Client: The target is a CYTH domain-containing protein from unclassified Elusimicrobiota, possibly just one domain of it: MNNFISNDVSLDVLDTESVLEVTSKNVLGFKKRFKFFNAHFEYKNFLGRKRKVYYSLIEKIYYDKNKIKIKLYGKMFAITLCGVENSGENYEKLKKLTGF

The starting nanobody is: QVQLQESGGGLVQPGGSLRLSCIASGRIPSEDVMGWFRQVPGKERTFVSGILLIGDSTYYVNSVKGRFTISRDRAKNTVYLQMNSLKPEDTAVYYCAAVNPDTDYRYWGQGTQVTVSS

This is the structural model for those sequences.
């Protein structure tokens, strides 16, 4: 029985349901869903490629001109959520969830 | 800074063809898409077609699939849009763009007019 480290690792395995989902409309007019979990978020970019981003990689989250922006360490530009319904309210929920 | 220069627009009859060209000055990151947007007066620019610079995957809005073909010449740092079977609703200013798919950062060309009229 291999339980030496299972308790610490199993907490990460339990992060299987999203806590907050935000729909964004990208520059191409397609809706994209961002799914926020306890320790990471997931989305598909406008090419349909799935991205997974852990909150530990986030430098800051901010709100600018009705857009939610997520700046990562080492990246020049922020991941930008445009056209979000109730964007201010969703921004505040996101800050509360992530601790930013 | 990247500069983009379009050419090849003009007036054409319905059913006709045009080929747009876009030359990039400067290096565009390989994770970016280079391609075409179009704009009718009073409306927002909308995506037409793009090519992902890493791997050359191509993308089209549904209304142009089968009629438009995007391609590029890597040596000339140039992207082409072959537009066949043109319709009056294709009338617009066509902008070349370099776009990061995850951010709101974009470079735009000056635009070239395409007019489809009998």
């Amino acid at each position: 029985m291999n339980n030496f480290i299972s308790n610490d690792v199993s907490l990460d395995v339990l992060d299987t349901e999203s806590v907050l989902e935000v729909t964004s409309k990208n520059v191409l007019g397609f809706k994209k869903r961002f799914k926020f979990f306890n320790a990471h978020f997931e989305y598909k970019n406008f090419l349909g490629r799935k991205r997974k981003v852990y909150y530990s990689l986030i430098e800051k989250i901010y709100y600018d001109k009705n857009k939610i922006k997520i700046k990562l360490y080492g990246k020049m530009f922020a991941i930008t959520l445009c056209g979000v319904e109730n964007s201010g309210e969703n921004y505040e929920k996101l800050k509360k969830l992530t601790g930013f | 800074q990247v500069q983009l220069q379009e050419s090849g627009g003009g007036l054409v009859q319905p059913g006709g063809s045009l080929r747009l060209s876009c030359i990039a000055s400067g290096r565009i990151p390989s994770e970016d898409v280079m391609g075409w947007f179009r704009q009718v007066p009073g409306k927002e620019r909308t995506f037409v077609s793009g090519i992902l610079l890493i791997g050359d995957s191509t993308y089209y809005v549904n209304s142009v699939k089968g009629r438009f073909t995007i391609s590029r010449d890597r040596a000339k740092n140039t992207v082409y849009l072959q537009m066949n079977s043109l319709k009056p609703e294709d009338t617009a200013v066509y902008y070349c763009a370099a776009v990061n798919p995850d951010t709101d950062y974009r470079y735009w060309g000056q635009g070239t007019q395409v007019t489809v009229s009998s």

Consultant: All structures and outcomes here are computed, and no experiment supports the judgments about binding.

Client: Numbering each chain sequentially, what happens with T103→E and Y105→R in the nanobody's CDR3?

Consultant: The starting design has no reliable placement, so neither old residue has known contacts. Computed binding goes up, and this mutant becomes the parent. E103 rests against the target's F77 and A78, and R105 against F77. Both long side chains can offer nonpolar stems for packing, but the gain cannot be assigned to either alone.

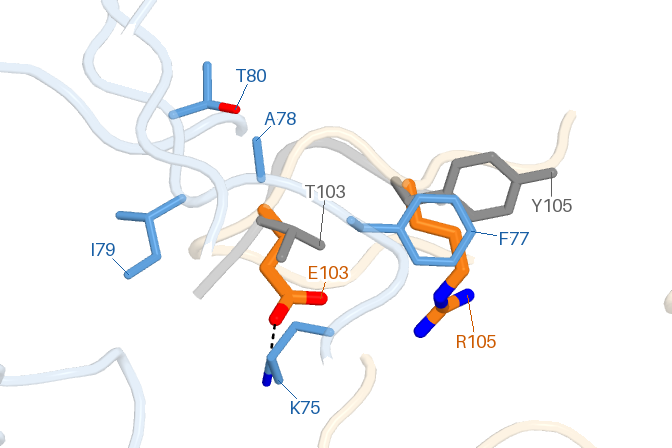
T103→E and Y105→R near target F77, A78 and T80, with old side chains gray, new ones orange and target residues blue. Each close-up shows one of several predicted models, with close polar atoms joined by dashes; the description keeps to bonds found in a majority of the models.

Client: What about D102→N in the same loop?

Consultant: D102 forms a salt bridge with the target's K32, touches N45, and hydrogen-bonds to the F46 backbone and, through its own backbone, to that of T80. The mutation is predicted to be harmful, leaving no dependable pose. Asparagine has nearly the same shape, so the missing charge is the likely cause.

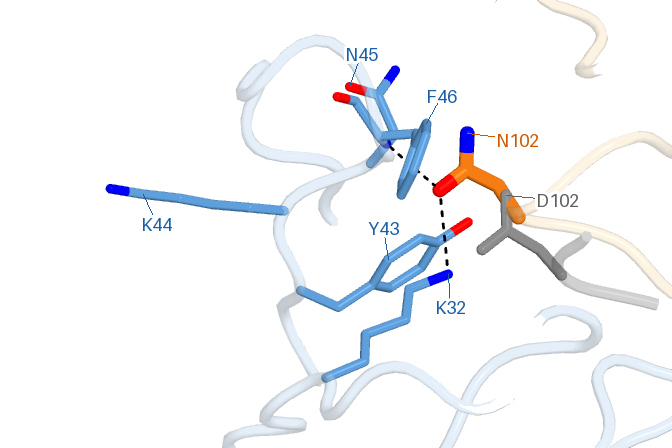
D102→N with target K32, N45 and F46.

Client: And P101→W together with E103→Y?

Consultant: P101 packs against the target's L28 and F46 and shares a backbone hydrogen bond with V27, while E103 lies on F77 and A78. Computed binding drops sharply, and the placement becomes uncertain. Two large rings may crowd the loop, though either could be responsible.

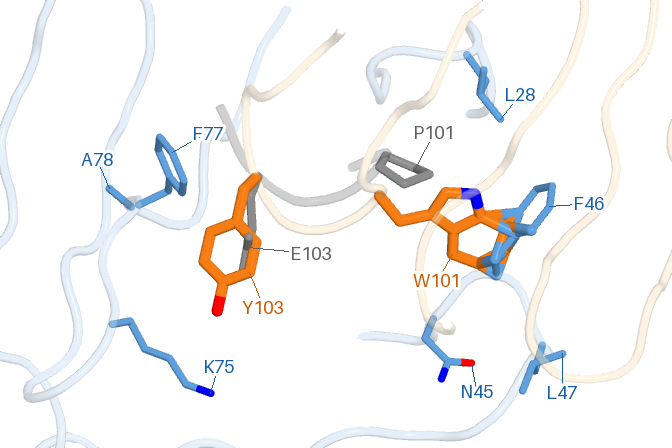
P101→W and E103→Y with target L28, F46, F77 and A78.

Client: How does R105→F fare?

Consultant: R105 leans on the target's F77. Phenylalanine is predicted to be very harmful, with no trustworthy pose. Pairing two rings sounds attractive, but arginine's flexibility and positive charge may suit this aromatic neighbor better.

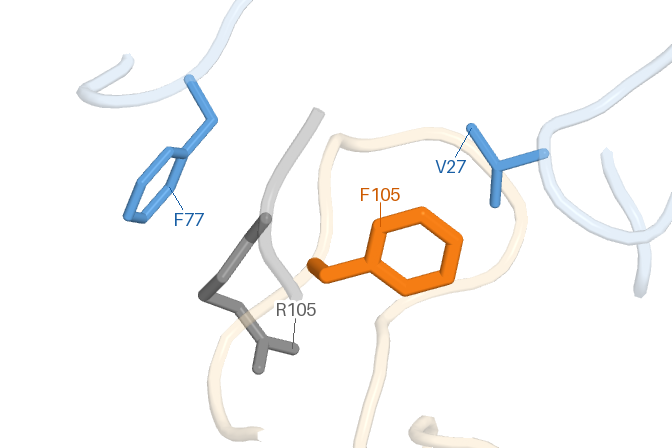
R105→F, laid onto the parent's pose, with target V27 and F77.

Client: What does L52→I do in CDR2?

Consultant: L52 sits against the target's F46 and L47. Computed binding falls steeply, and the nanobody has no clear position. Isoleucine is just as hydrophobic but branches closer to the backbone, which suggests that exact shape matters here.

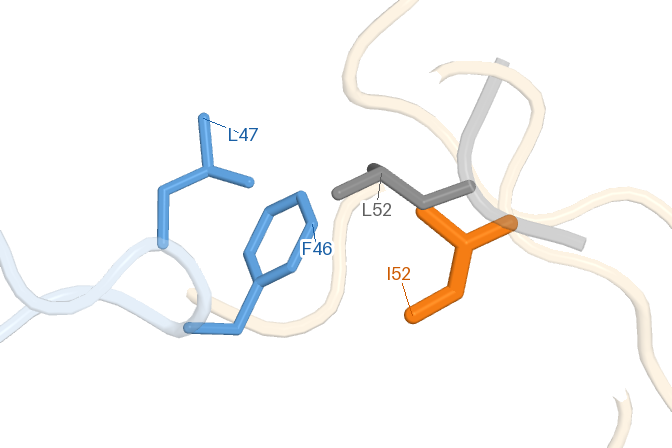
L52→I with target F46 and L47.

Client: Back in CDR3, what about R105→W?

Consultant: This again replaces the arginine lying on the target's F77. The prediction is a large loss of binding, without a credible pose. Like phenylalanine, tryptophan is stiff and neutral, and its extra surface apparently cannot replace what arginine provides.

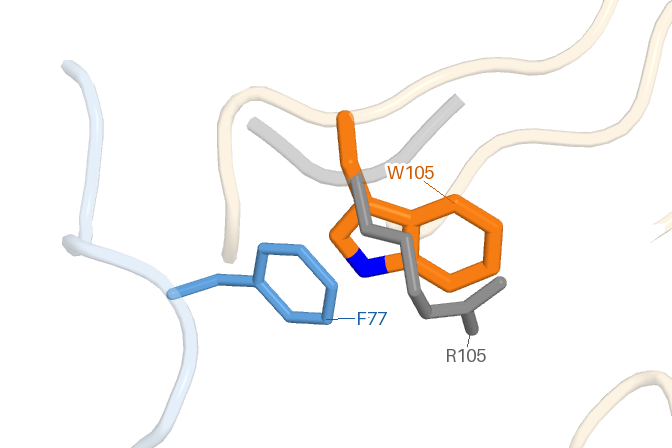
R105→W beside target F77.

Client: Suppose P101→F is made by itself?

Consultant: The proline touches the target's L28 and F46, and its backbone bonds to V27. Phenylalanine is predicted to be strongly harmful, and no pose stands out. Hydrophobicity seems insufficient, perhaps because proline's compact ring also holds CDR3 in shape.

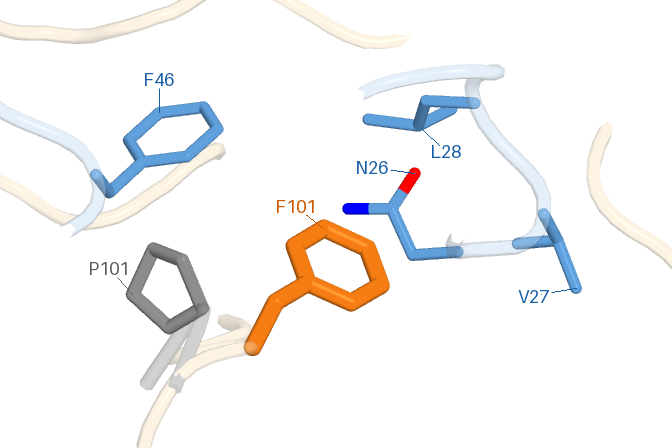
P101→F with target V27, L28 and F46.

Client: And D102→L?

Consultant: That removes the aspartate paired with the target's K32 and bonded to the F46 backbone. Computed binding goes far down, with the placement unresolved. Leucine's side chain can make neither a salt bridge nor a hydrogen bond, so it probably leaves those polar partners unsatisfied.

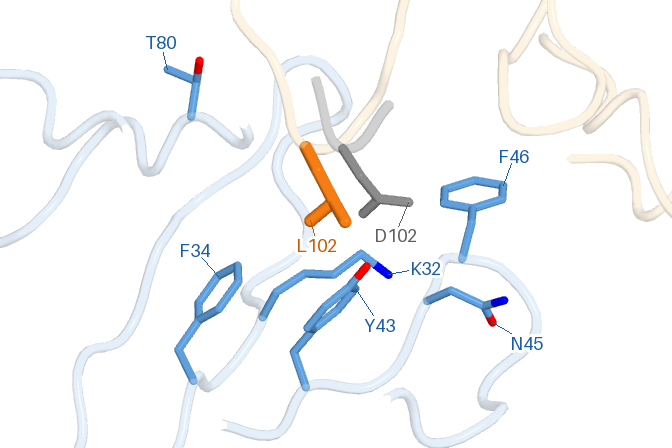
D102→L with target K32, N45, F46 and T80.

Client: What if Y59→T is combined with P101→L?

Consultant: Y59, in CDR2, packs against the target's F30 and F46, and P101 meets F46 and L28. The pair is predicted to be very harmful and gives no reliable complex. Both mutations disturb residues around F46, but their effects cannot be separated.

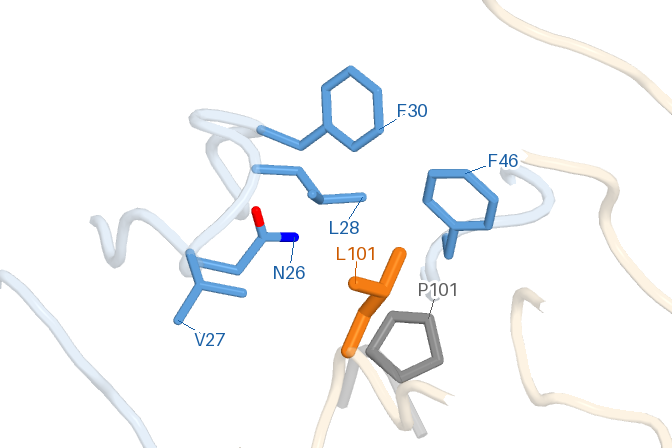
P101→L with target V27, L28, F30 and F46.

Client: How about a polar residue there, P101→N?

Consultant: The parent's proline lies beside the target's V27, L28 and F46. Computed binding again goes down a long way, and the pose is undetermined. Since polar and hydrophobic replacements both fail, proline's particular shape and backbone restraint look like the important features.

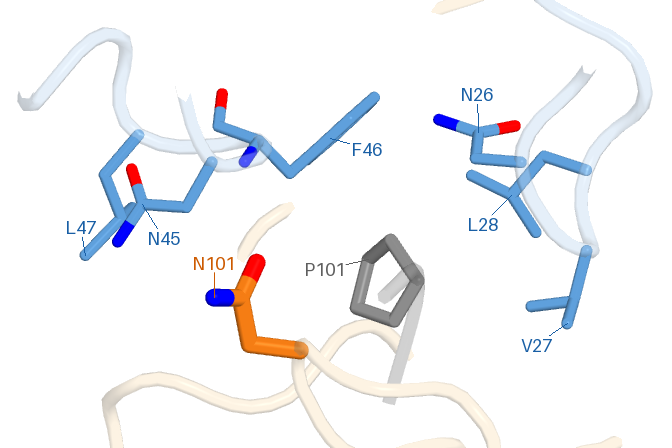
P101→N, laid onto the parent's pose, with target V27, L28 and F46.

Client: What comes of R106→Q?

Consultant: R106, in CDR3, packs on the target's V27 and sits near the positively charged K67. The mutation is predicted to be helpful, so this mutant is the new parent. Q106 only grazes V27, and relief from charge repulsion probably outweighs the lost packing.

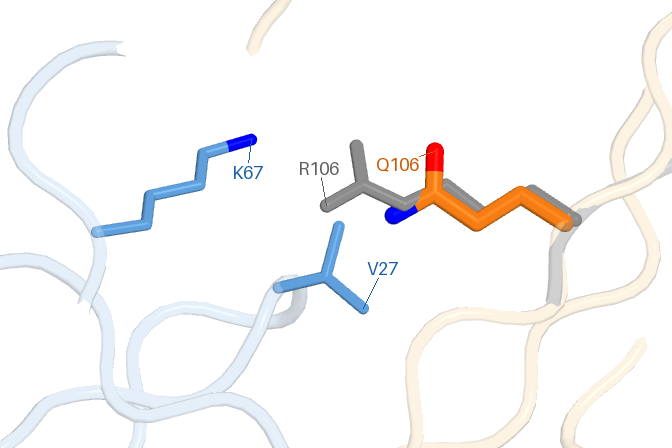
R106→Q with target V27 and K67.

Client: On that parent, what does Y59→N do?

Consultant: Y59 spans the target's F30 and F46. Computed binding goes down. N59 keeps only the F30 contact, and the nanobody shifts. Its E31 and E44 gain salt bridges to the target's R49 and K67, respectively, but D102 loses K32 and F46. The tyrosine ring may help hold the whole binder in position.

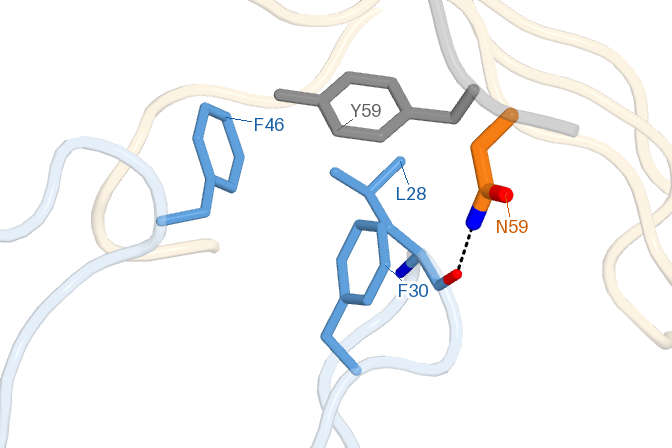
Y59→N with target L28, F30 and F46.

Client: And D104→W in CDR3?

Consultant: D104 makes a salt bridge with the target's K69, and its backbone hydrogen-bonds to A78 and T80. Tryptophan is predicted to do substantial harm. It reaches the target's N26, V27 and I79 instead, while binder D102 loses its backbone bond to T80 and E103 leaves A78. The new packing seems a poor exchange for the polar links that align the loop.

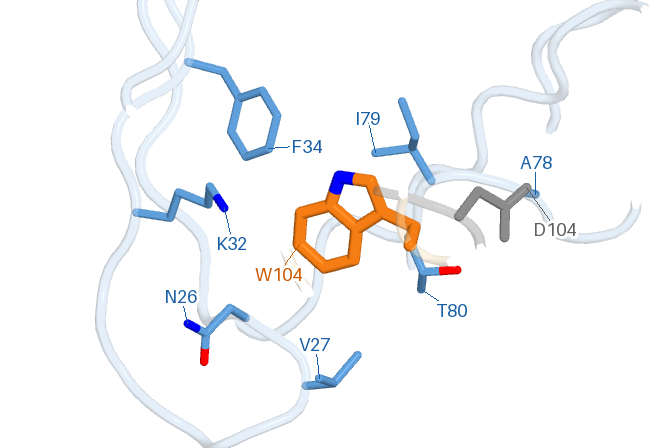
D104→W, with the parent laid onto the new pose, near target N26, V27, I79 and T80.

Client: What about R105→E with Q106→R?

Consultant: R105 rests on the target's F77, and Q106 just brushes V27. Computed binding drops heavily, leaving no convincing pose. The pair reverses one charge and restores the arginine that sat near the target's K67, so both may contribute.

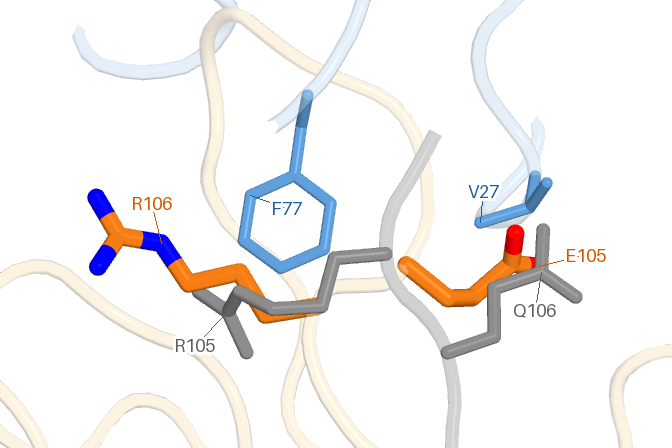
R105→E and Q106→R with target V27 and F77.

Client: How does D102→E compare with the parent?

Consultant: D102 links the target's K32, N45, F46 and T80. Although the charge is retained, the mutation is predicted to be very harmful. E102 keeps the first three partners but loses the backbone bond to T80, and binder E103 comes off A78. Binder F47 gains a contact with target F30. The extra methylene probably displaces the loop, so length appears to matter as well as charge.

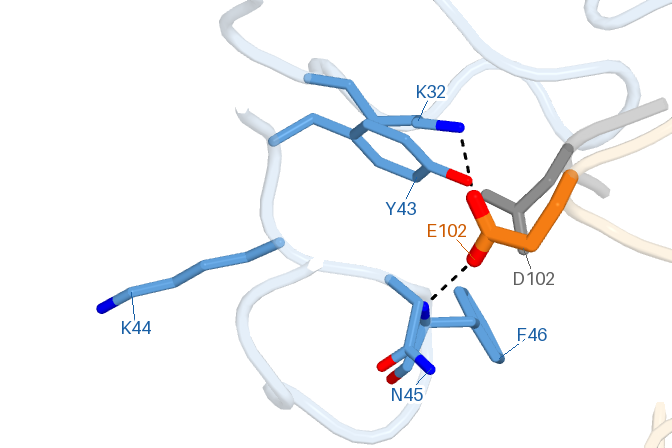
D102→E with target K32, N45 and F46.

Client: What happens with D104→T and R105→Y?

Consultant: D104 engages the target's K69, A78 and T80, and R105 covers F77. Computed binding goes down markedly. T104 only skims F77 and I79, and Y105 hardly meets F77. The pose moves, pairing binder E31 with target R49 but separating D102 from K32 and Y59 from F46. Either mutation could have loosened CDR3's hold.

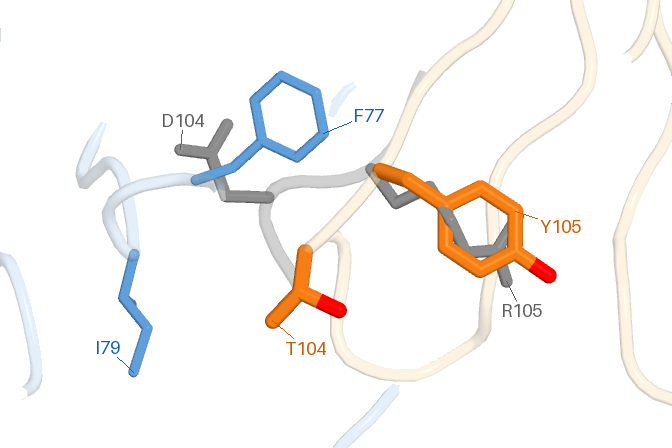
D104→T and R105→Y, with the parent laid onto the new pose, near target F77 and I79.

Client: And Y59→S?

Consultant: This removes the ring lying against the target's F30 and F46. A large fall in binding is predicted. S59 hydrogen-bonds to the target's L28 backbone in a shifted pose, where binder E31 pairs with R49 and D102 loses K32, N45 and its bond to F46. As with asparagine, a small polar side chain seems unable to preserve the alignment.

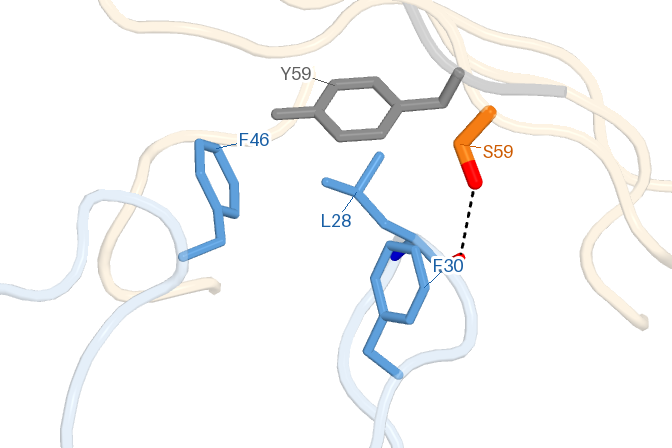
Y59→S with target L28, F30 and F46.

Client: What about E31→L together with D104→E?

Consultant: E31, in CDR1, has only a glancing contact with the target's L47, whereas D104 bonds to K69, A78 and T80. The combination is predicted to be severely harmful, with no secure placement. A longer acid at 104 might disturb those bonds, but E31→L could also be responsible.

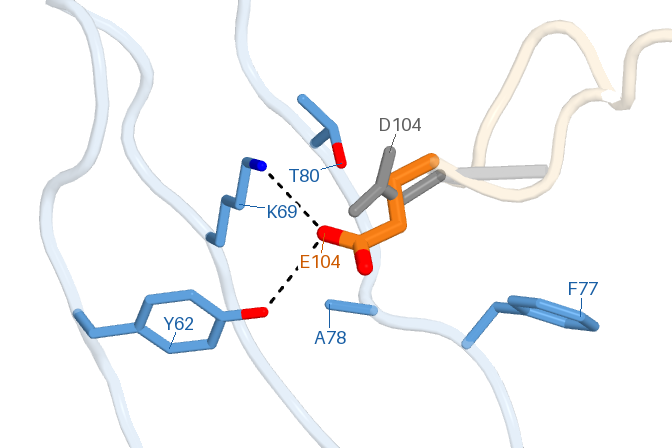
D104→E with target K69, A78 and T80.

Client: What does E103→T do?

Consultant: E103 packs against the target's F77 and A78, and threonine is the starting residue here. Computed binding goes up, and the mutation is kept. T103 touches only A78, so the contacts do not explain the gain. They were evidently attainable in part without glutamate, which this parent does not appear to need.

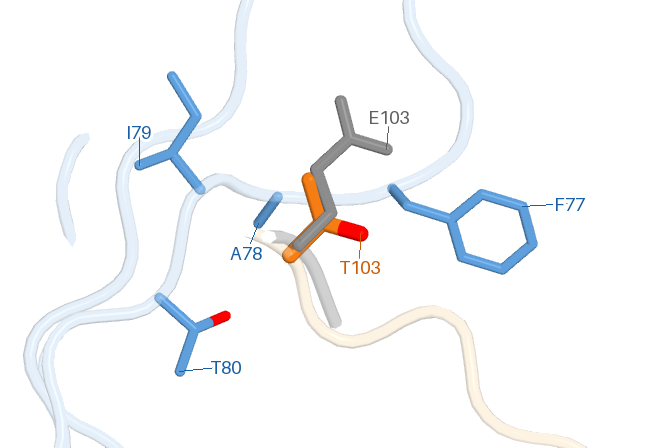
E103→T with target F77, A78 and T80.

Client: Which design is best overall?

Consultant: That E103→T mutant, which differs from the start only by Y105→R and R106→Q. Its predicted binding is far better than the start's, although confidence in the interface is moderate. Its sequence is: QVQLQESGGGLVQPGGSLRLSCIASGRIPSEDVMGWFRQVPGKERTFVSGILLIGDSTYYVNSVKGRFTISRDRAKNTVYLQMNSLKPEDTAVYYCAAVNPDTDRQYWGQGTQVTVSS

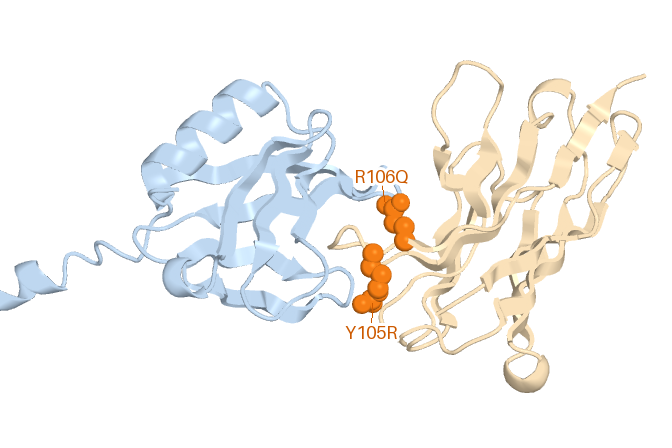
The final complex, with the target pale blue, the binder pale orange and the side chains that differ from the start as orange spheres.

Client: So what does this target want from a binder?

Consultant: The predictions favor a precisely shaped CDR3 with two short acids: D102 for the target's K32 and D104 for its K69, with backbone hydrogen bonds to A78 and T80. Around them, they favor proline at 101 against F46, threonine over glutamate at 103 beside A78, arginine at 105 on F77, and neutral glutamine at 106.

The other part of the modelled interface is hydrophobic. Binder L52 meets target F46 and L47, and Y59 supplies a ring for F30 and F46. Binder V33, F37, F47, I54 and V99 add packing across the target's V27, L28, F46 and L47, though they were not varied.

The predictions argue against replacing P101, neutralizing or lengthening D102, putting a bulky ring at 104 or an aromatic at 105, shrinking Y59, moving the branch at 52, and placing a positive charge near the target's K67. New contacts elsewhere do not appear to compensate for pulling CDR3 out of alignment.